# A nanobody interface on methylmalonyl-CoA epimerase

The target was methylmalonyl-CoA epimerase, the enzyme that interconverts the two epimers of methylmalonyl-CoA. The site, approached by a 117-residue nanobody, spanned several strands and their neighbouring helices and loops.

Target sequence: MKIVKIDHIGIAVRALDEIDPALRELLAASGVPHEEVVEDQGVKTTSYRAGESGLEFLETLDEENGPVAKYLAKRGPGLHHVCLRVDDLEETLAHLKERGVQLIDEKPRLGAGGCRIAFIHPRSAGGILIELSAPAS

Starting nanobody: EVQLVESGGGLVQPGRSLTLSCAASGFTFSNYVMGWYRQAPGKQRELVAAIDNGRTSYADSVKGRFTISRDNAKNSIYLQMNSLRPEDTALYYCAAAPRHSSPDLYWGQGTQVTVSS

This is the structural model for those sequences.
Amino acid sequence: MKIVKIDHIGIAVRALDEIDPALRELLAASGVPHEEVVEDQGVKTTSYRAGESGLEFLETLDEENGPVAKYLAKRGPGLHHVCLRVDDLEETLAHLKERGVQLIDEKPRLGAGGCRIAFIHPRSAGGILIELSAPAS
Amino acid sequence: EVQLVESGGGLVQPGRSLTLSCAASGFTFSNYVMGWYRQAPGKQRELVAAIDNGRTSYADSVKGRFTISRDNAKNSIYLQMNSLRPEDTALYYCAAAPRHSSPDLYWGQGTQVTVSS
């Protein structure tokens, strides 16, 4: 079992325009970003490709409700989560559990792109939400 | 409010087929990963199949027998279950997750599938 790559990093921001225009232009130079609005969660995401990895910016559309709004209220803008691609999700989860790592998901769950994912509890990861992913089988 | 309503469960004999349906409302359907879970008596809920933008994945125990599909015009997903076995007996749940990384999952109430002679 091993970490294959950083799949993406999620960054919570109050608004994407808080990112300097020159930096946004640099990010966009590598390709058109993917934007997605999830209205019922009050979230807008903007994802840029950075080599093999992605930078995913998370904006709240609802200042009072939803997961990004709650994150911003407690912690302010910053690193929301890190997604690590692993070669074998089930083996990795079994190993972490045996070693006493706190897992939110002890078994693979539904993830984007039909991928299988699992979250590590932030208490075991220095306060950072870590997502493990494996490609769709 | 997000709603997922399953249908199509029932009692079937081993070797037969059954199609489950899930109608979704309360969210922009195309922005969500959709899937089917099942929970057999005395066991934990497990992911059976997932679909996102035409990409699918399946639990090993159902590969080649089950097929997930999605109809965005009807805000629905389906699970075609062929060659059913007694081990497939479970409460089957429709599930939805936003495509962005989030621990949130939305669940239906489930539809029972019982495979017995």

In the starting model, CDR1 lay along target Glu36 to Asp40, while CDR2 and the framework met the stretch from Arg109 to Gly114. CDR3 reached between them toward target His81 and Glu131. Numbering is sequential along each chain and follows no antibody scheme. All structures and outcomes here were predicted rather than measured, and real binding may differ. Each design was compared with the current lead, initially the starting nanobody.

## The CDR3 and CDR1 loops

Mutating Arg99 to Phe in CDR3 made predicted affinity much lower. The arginine had formed a salt bridge with target Glu36 and touched Ala112. The mutant could not be placed reliably, but a rigid, uncharged ring was probably a poor partner for the acidic glutamate.

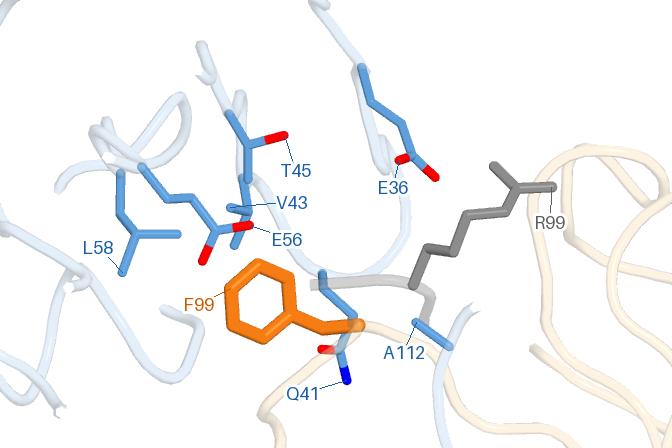
Arg99 to Phe overlaid on the earlier pose, with the old side chain gray, the new one orange and target residues, including Glu36 and Ala112, blue. Only one of the repeated predictions is pictured each time, with dashes for its possible hydrogen bonds; the description keeps to bonds found in a majority of the models.

With Val33 to Trp in CDR1, computed binding went down sharply. Valine had rested against target Leu110, Gly111 and Ala112. No dependable pose emerged with tryptophan, whose large indole may not have fitted so close to the target backbone.

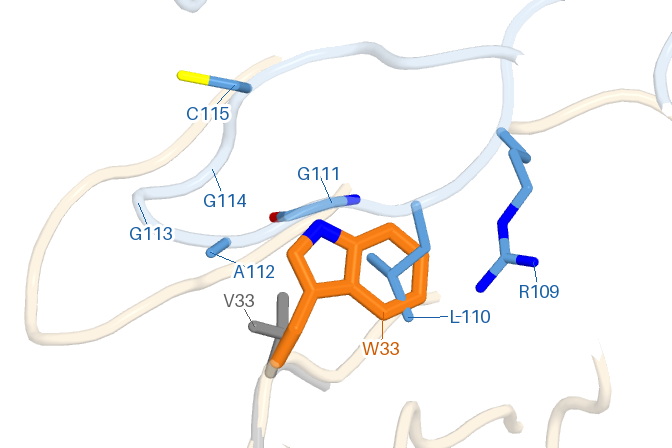
Val33 to Trp overlaid on the earlier pose, beside target Arg109 through Cys115.

The CDR3 mutation Pro98 to Asn came out far behind in the prediction. Proline had leaned on target Gln41, and the mutant's position on the target was uncertain. Because proline restricts the backbone, it may also have held the loop in shape.

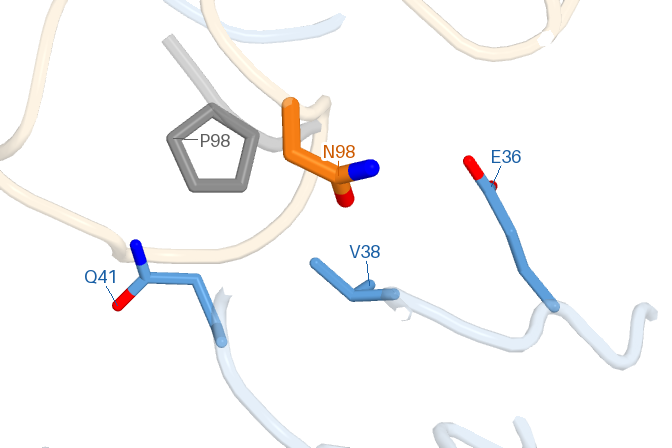
Pro98 to Asn, with target Glu36, Val38 and Gln41.

At the same position, Pro98 to Tyr was predicted to be harmful, though less severely. Again the model gave no trustworthy arrangement. Neither a small amide nor an aromatic ring could stand in for proline, which was consistent with a role in loop geometry.

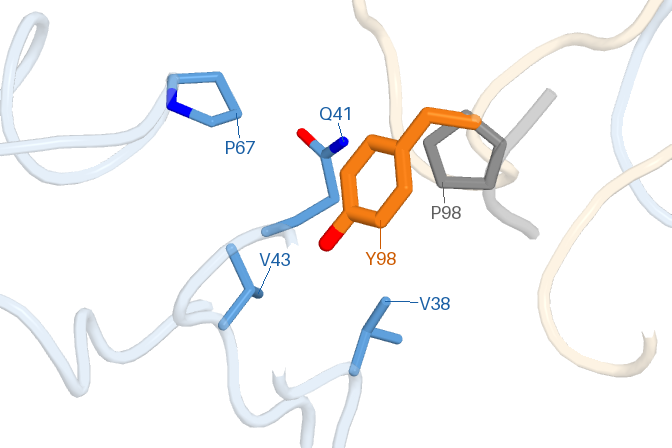
Pro98 to Tyr, with target Val38, Gln41, Val43 and Pro67.

## CDR2 and the flanks of CDR3

Ser57 to Arg in CDR2 left predicted affinity about the same and was not kept. Serine had hydrogen-bonded to the backbone of target Gly114 and touched Ala136. Arginine instead bonded to Ser137 and lay against Arg116, bringing like charges together. That repulsion, along with losses elsewhere such as binder Asp104's bond to target Gln41, may have cancelled any gain.

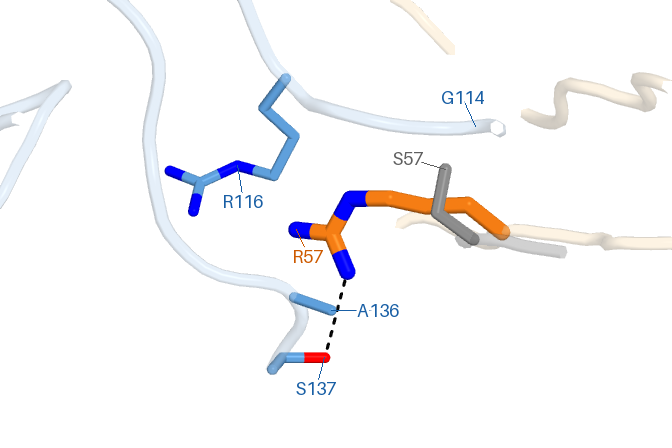
Ser57 to Arg, with target Gly114, Arg116, Ala136 and Ser137.

Changing Leu105 to Phe, late in CDR3, lowered predicted affinity. Leucine had nestled against target Arg109 and Leu110. The mutant's placement was too uncertain to interpret, although a flat, larger ring might have fitted that surface less well than a branched chain.

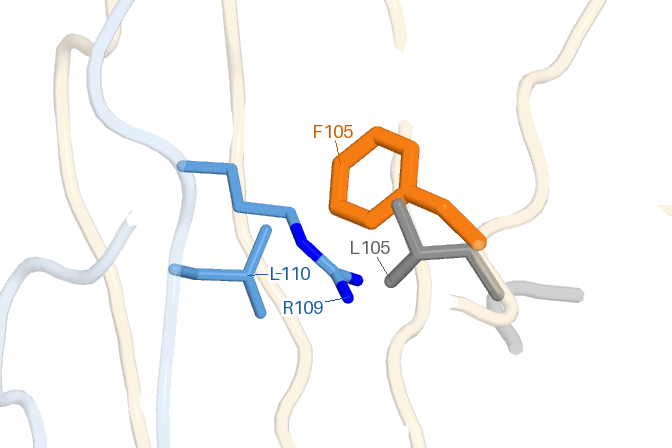
Leu105 to Phe, with target Arg109 and Leu110.

In CDR2, Arg55 to Leu was predicted to be harmless, with no gain to justify keeping it. Both side chains touched target Gly113, suggesting that this contact did not need a charge. Binder Asp104 and Tyr106 lost their hydrogen bonds to target Gln41 at no evident net cost.

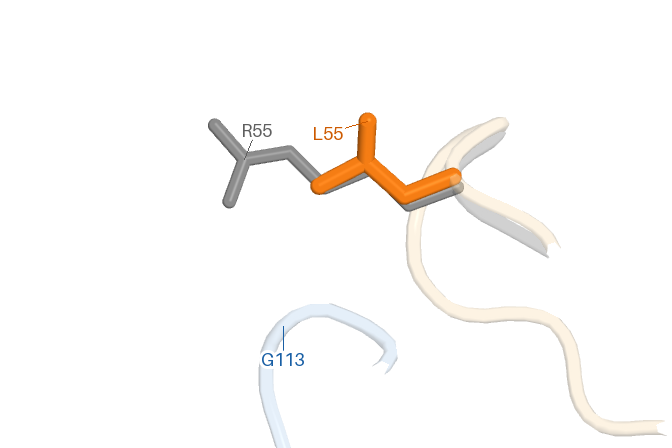
Arg55 to Leu, beside target Gly113.

A design with Arg99 to Lys in CDR3 came out level in the prediction, so the starting nanobody remained the current lead. Lysine kept the salt bridge to target Glu36 but gave up the contact with Ala112. Set beside the phenylalanine result, this suggested that a flexible, positive side chain suited the position.

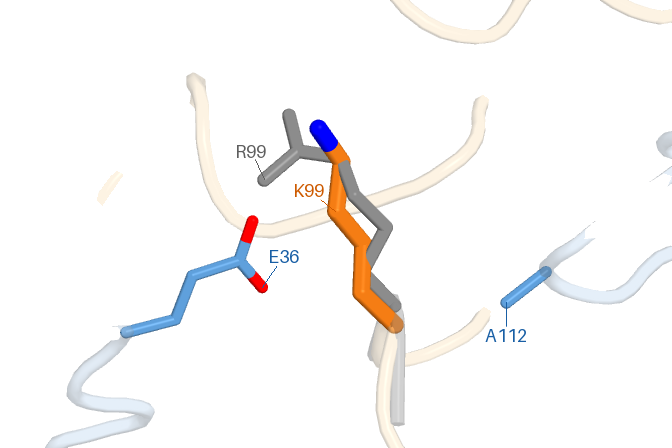
Arg99 to Lys, with target Glu36 and Ala112.

With Ser57 to Asp in CDR2, computed binding went up, and this design became the current lead. Aspartate gave up serine's bond to target Gly114 but stayed against Ala136, formed a salt bridge with Arg116 and hydrogen-bonded to the Ser137 backbone. The backbone of binder Tyr58 also gained a bond to Arg116. Complementing that positive charge probably explained why aspartate helped where arginine had not.

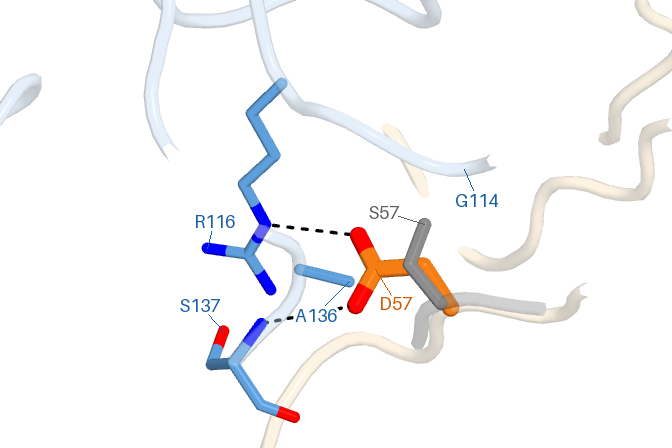
Ser57 to Asp, with target Gly114, Arg116, Ala136 and Ser137.

## The target strand from Glu36 to Val38

Asn31 to Ser in CDR1 made predicted affinity much higher and joined Asp57 in the current lead. Serine preserved the hydrogen bond to the backbone of target Val37 and added a contact with Val38, so the shorter side chain may have sat more comfortably against the strand. Some CDR3 contacts were lost, however, and the visible changes did not fully explain the size of the gain.

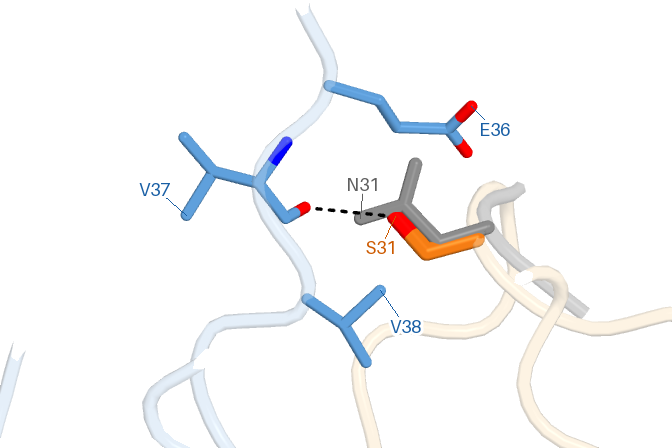
Asn31 to Ser, along target Glu36, Val37 and Val38.

On this new background, Arg99 to Lys again left computed binding essentially unchanged, and arginine was retained. Lysine still touched target Glu36, but without the salt bridge or the Ala112 contact, while binder His100 gained a hydrogen bond to target Gln41. A positive charge near the glutamate may therefore have been enough, even without close pairing.

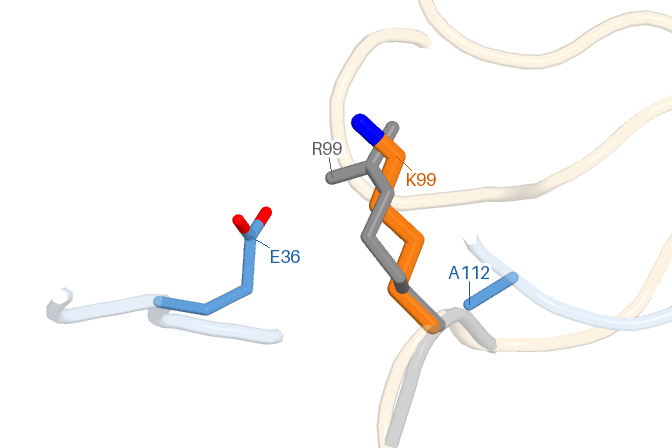
Arg99 to Lys, shown with target Glu36 and Ala112.

## The middle of CDR3

The design carrying Ser102 to Leu fell far behind in the prediction. Serine's backbone had hydrogen-bonded to target Arg109, whereas leucine lost that bond and only grazed His80 and Phe119. CDR2 also lost contacts with target Gly113 and Ser137. Since the original bond came from the main chain, the bulkier side chain probably disturbed how the loop sat.

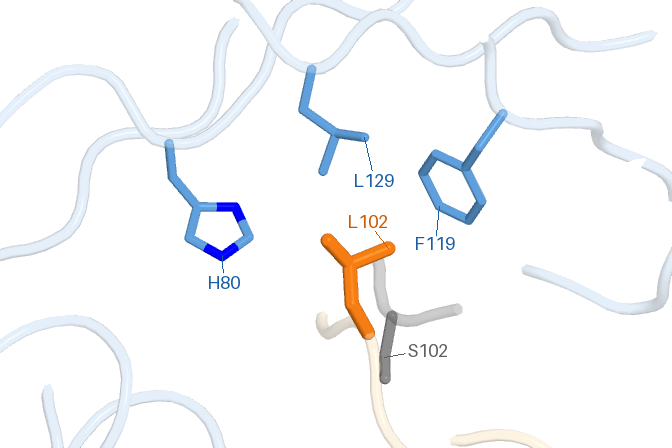
Ser102 to Leu, with target His80, Phe119 and Leu129.

One residue along, Pro103 to Leu sent computed binding down. Proline had lain against target Ile104 and Leu129, with its backbone bonded to Arg109. Leucine met Val43 instead, and the nanobody shifted, costing CDR1 contacts with target Val37 and Asp40. New contacts near Cys115 and Arg116 apparently did not compensate. This proline may have supplied both a nonpolar surface and a defined turn.

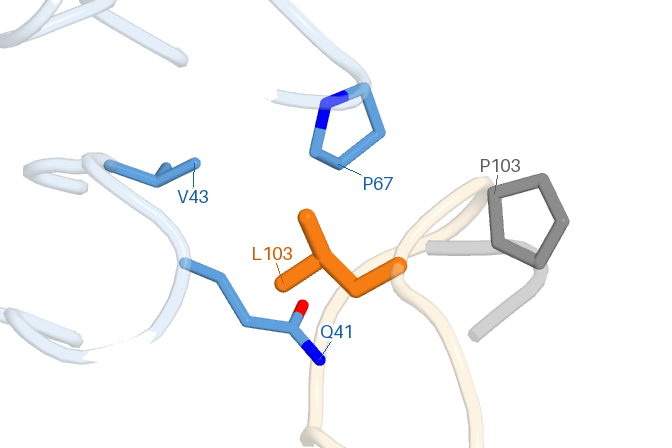
Pro103 to Leu, with the old binder overlaid on the new pose near target Gln41, Val43 and Pro67.

His100 to Thr was predicted to be very harmful. The histidine ring had fitted against target Val38, Gln41 and Val43, which threonine scarcely reached. Although other CDR3 residues gained contacts, the shorter side chain seemed to leave this largely nonpolar patch poorly covered.

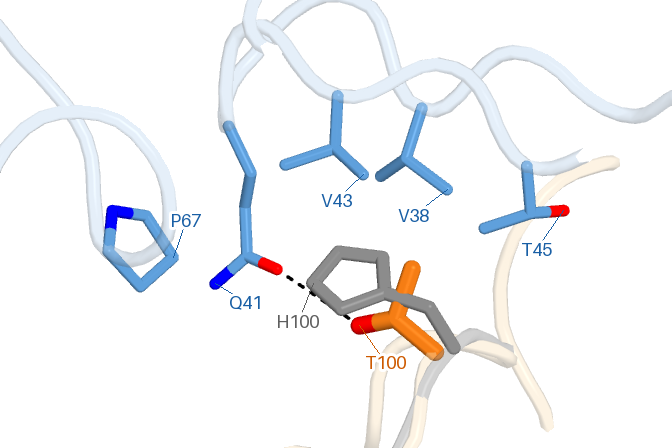
His100 to Thr, with target Val38, Gln41, Val43 and Thr45.

Mutating Ser102 to Ile gave lower predicted affinity, leaving the current lead unchanged. Isoleucine found a contact with target Pro67 but, like leucine, lost the backbone bond to Arg109. Binder Asp57 again lost its bond to the target Ser137 backbone. Both results suggested that hydrophobic bulk here cost more than it returned.

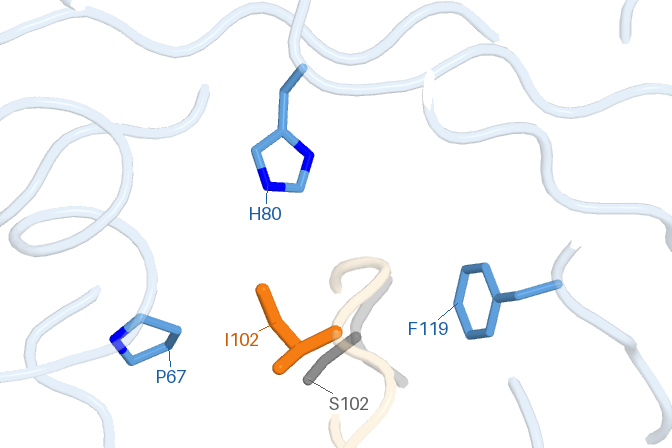
Ser102 to Ile, with target Pro67, His80 and Phe119.

## The base of CDR2

Ala50 to Met came out ahead in the prediction and was carried forward. Alanine had only brushed target Leu110, while methionine extended across Leu110, Gly114, Cys115 and Arg116. Its flexible, nonpolar chain probably filled space that alanine had left empty. Binder Asp57 no longer pressed as closely against target Arg116, but their salt bridge remained.

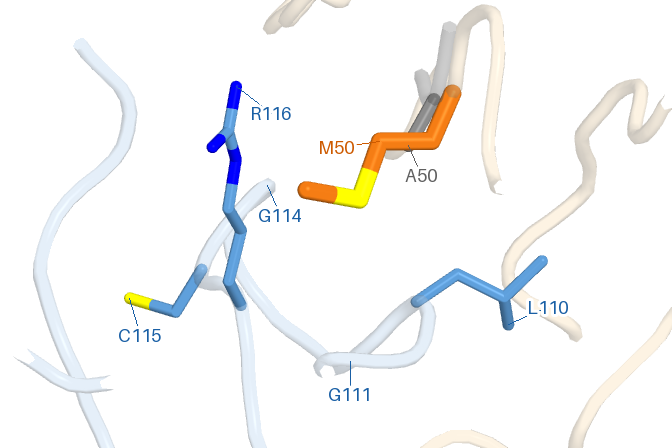
Ala50 to Met, with target Leu110, Gly114, Cys115 and Arg116.

## The interface as a whole

The best design combined Asn31 to Ser, Ala50 to Met and Ser57 to Asp. Its predicted affinity was much higher than that of the starting nanobody, and its interface was modelled with confidence.

Final nanobody: EVQLVESGGGLVQPGRSLTLSCAASGFTFSSYVMGWYRQAPGKQRELVAMIDNGRTDYADSVKGRFTISRDNAKNSIYLQMNSLRPEDTALYYCAAAPRHSSPDLYWGQGTQVTVSS

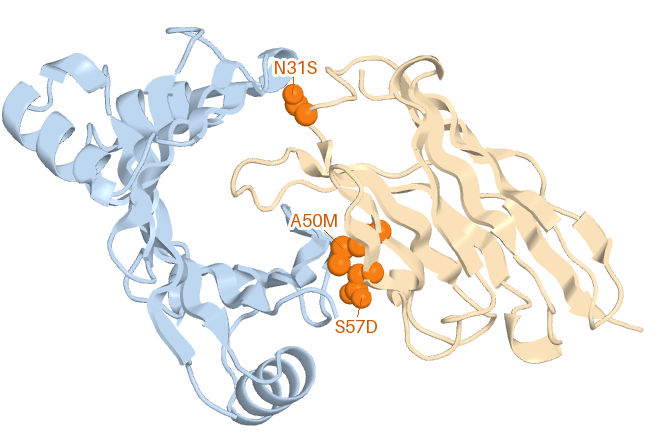
The final complex, with the target pale blue, the binder pale orange and the side chains of binder Ser31, Met50 and Asp57 as orange spheres.

The predictions favored refining CDR1 and CDR2 around an unchanged CDR3. Binder position 31 did best with a small hydrogen-bonding side chain against target Val37 and Val38. Position 50 benefited from a long, flexible, nonpolar one between target Leu110 and Arg116, and position 57 from an acid facing Arg116. Position 55 accepted either arginine or leucine.

Within CDR3, the predictions favored prolines at 98 and 103, arginine or lysine at 99 near target Glu36, histidine at 100 over target Val38 and Val43, a small serine at 102, and leucine at 105 against target Arg109 and Leu110. Binder Tyr32, Tyr37 and Ser101 also hydrogen-bonded to the target, but were never mutated, so their importance remained untested. The changes to avoid, according to the model, were aromatic rings at 33, 99 or 105, branched hydrophobic residues at 102, a shorter side chain at 100, and replacement of either CDR3 proline.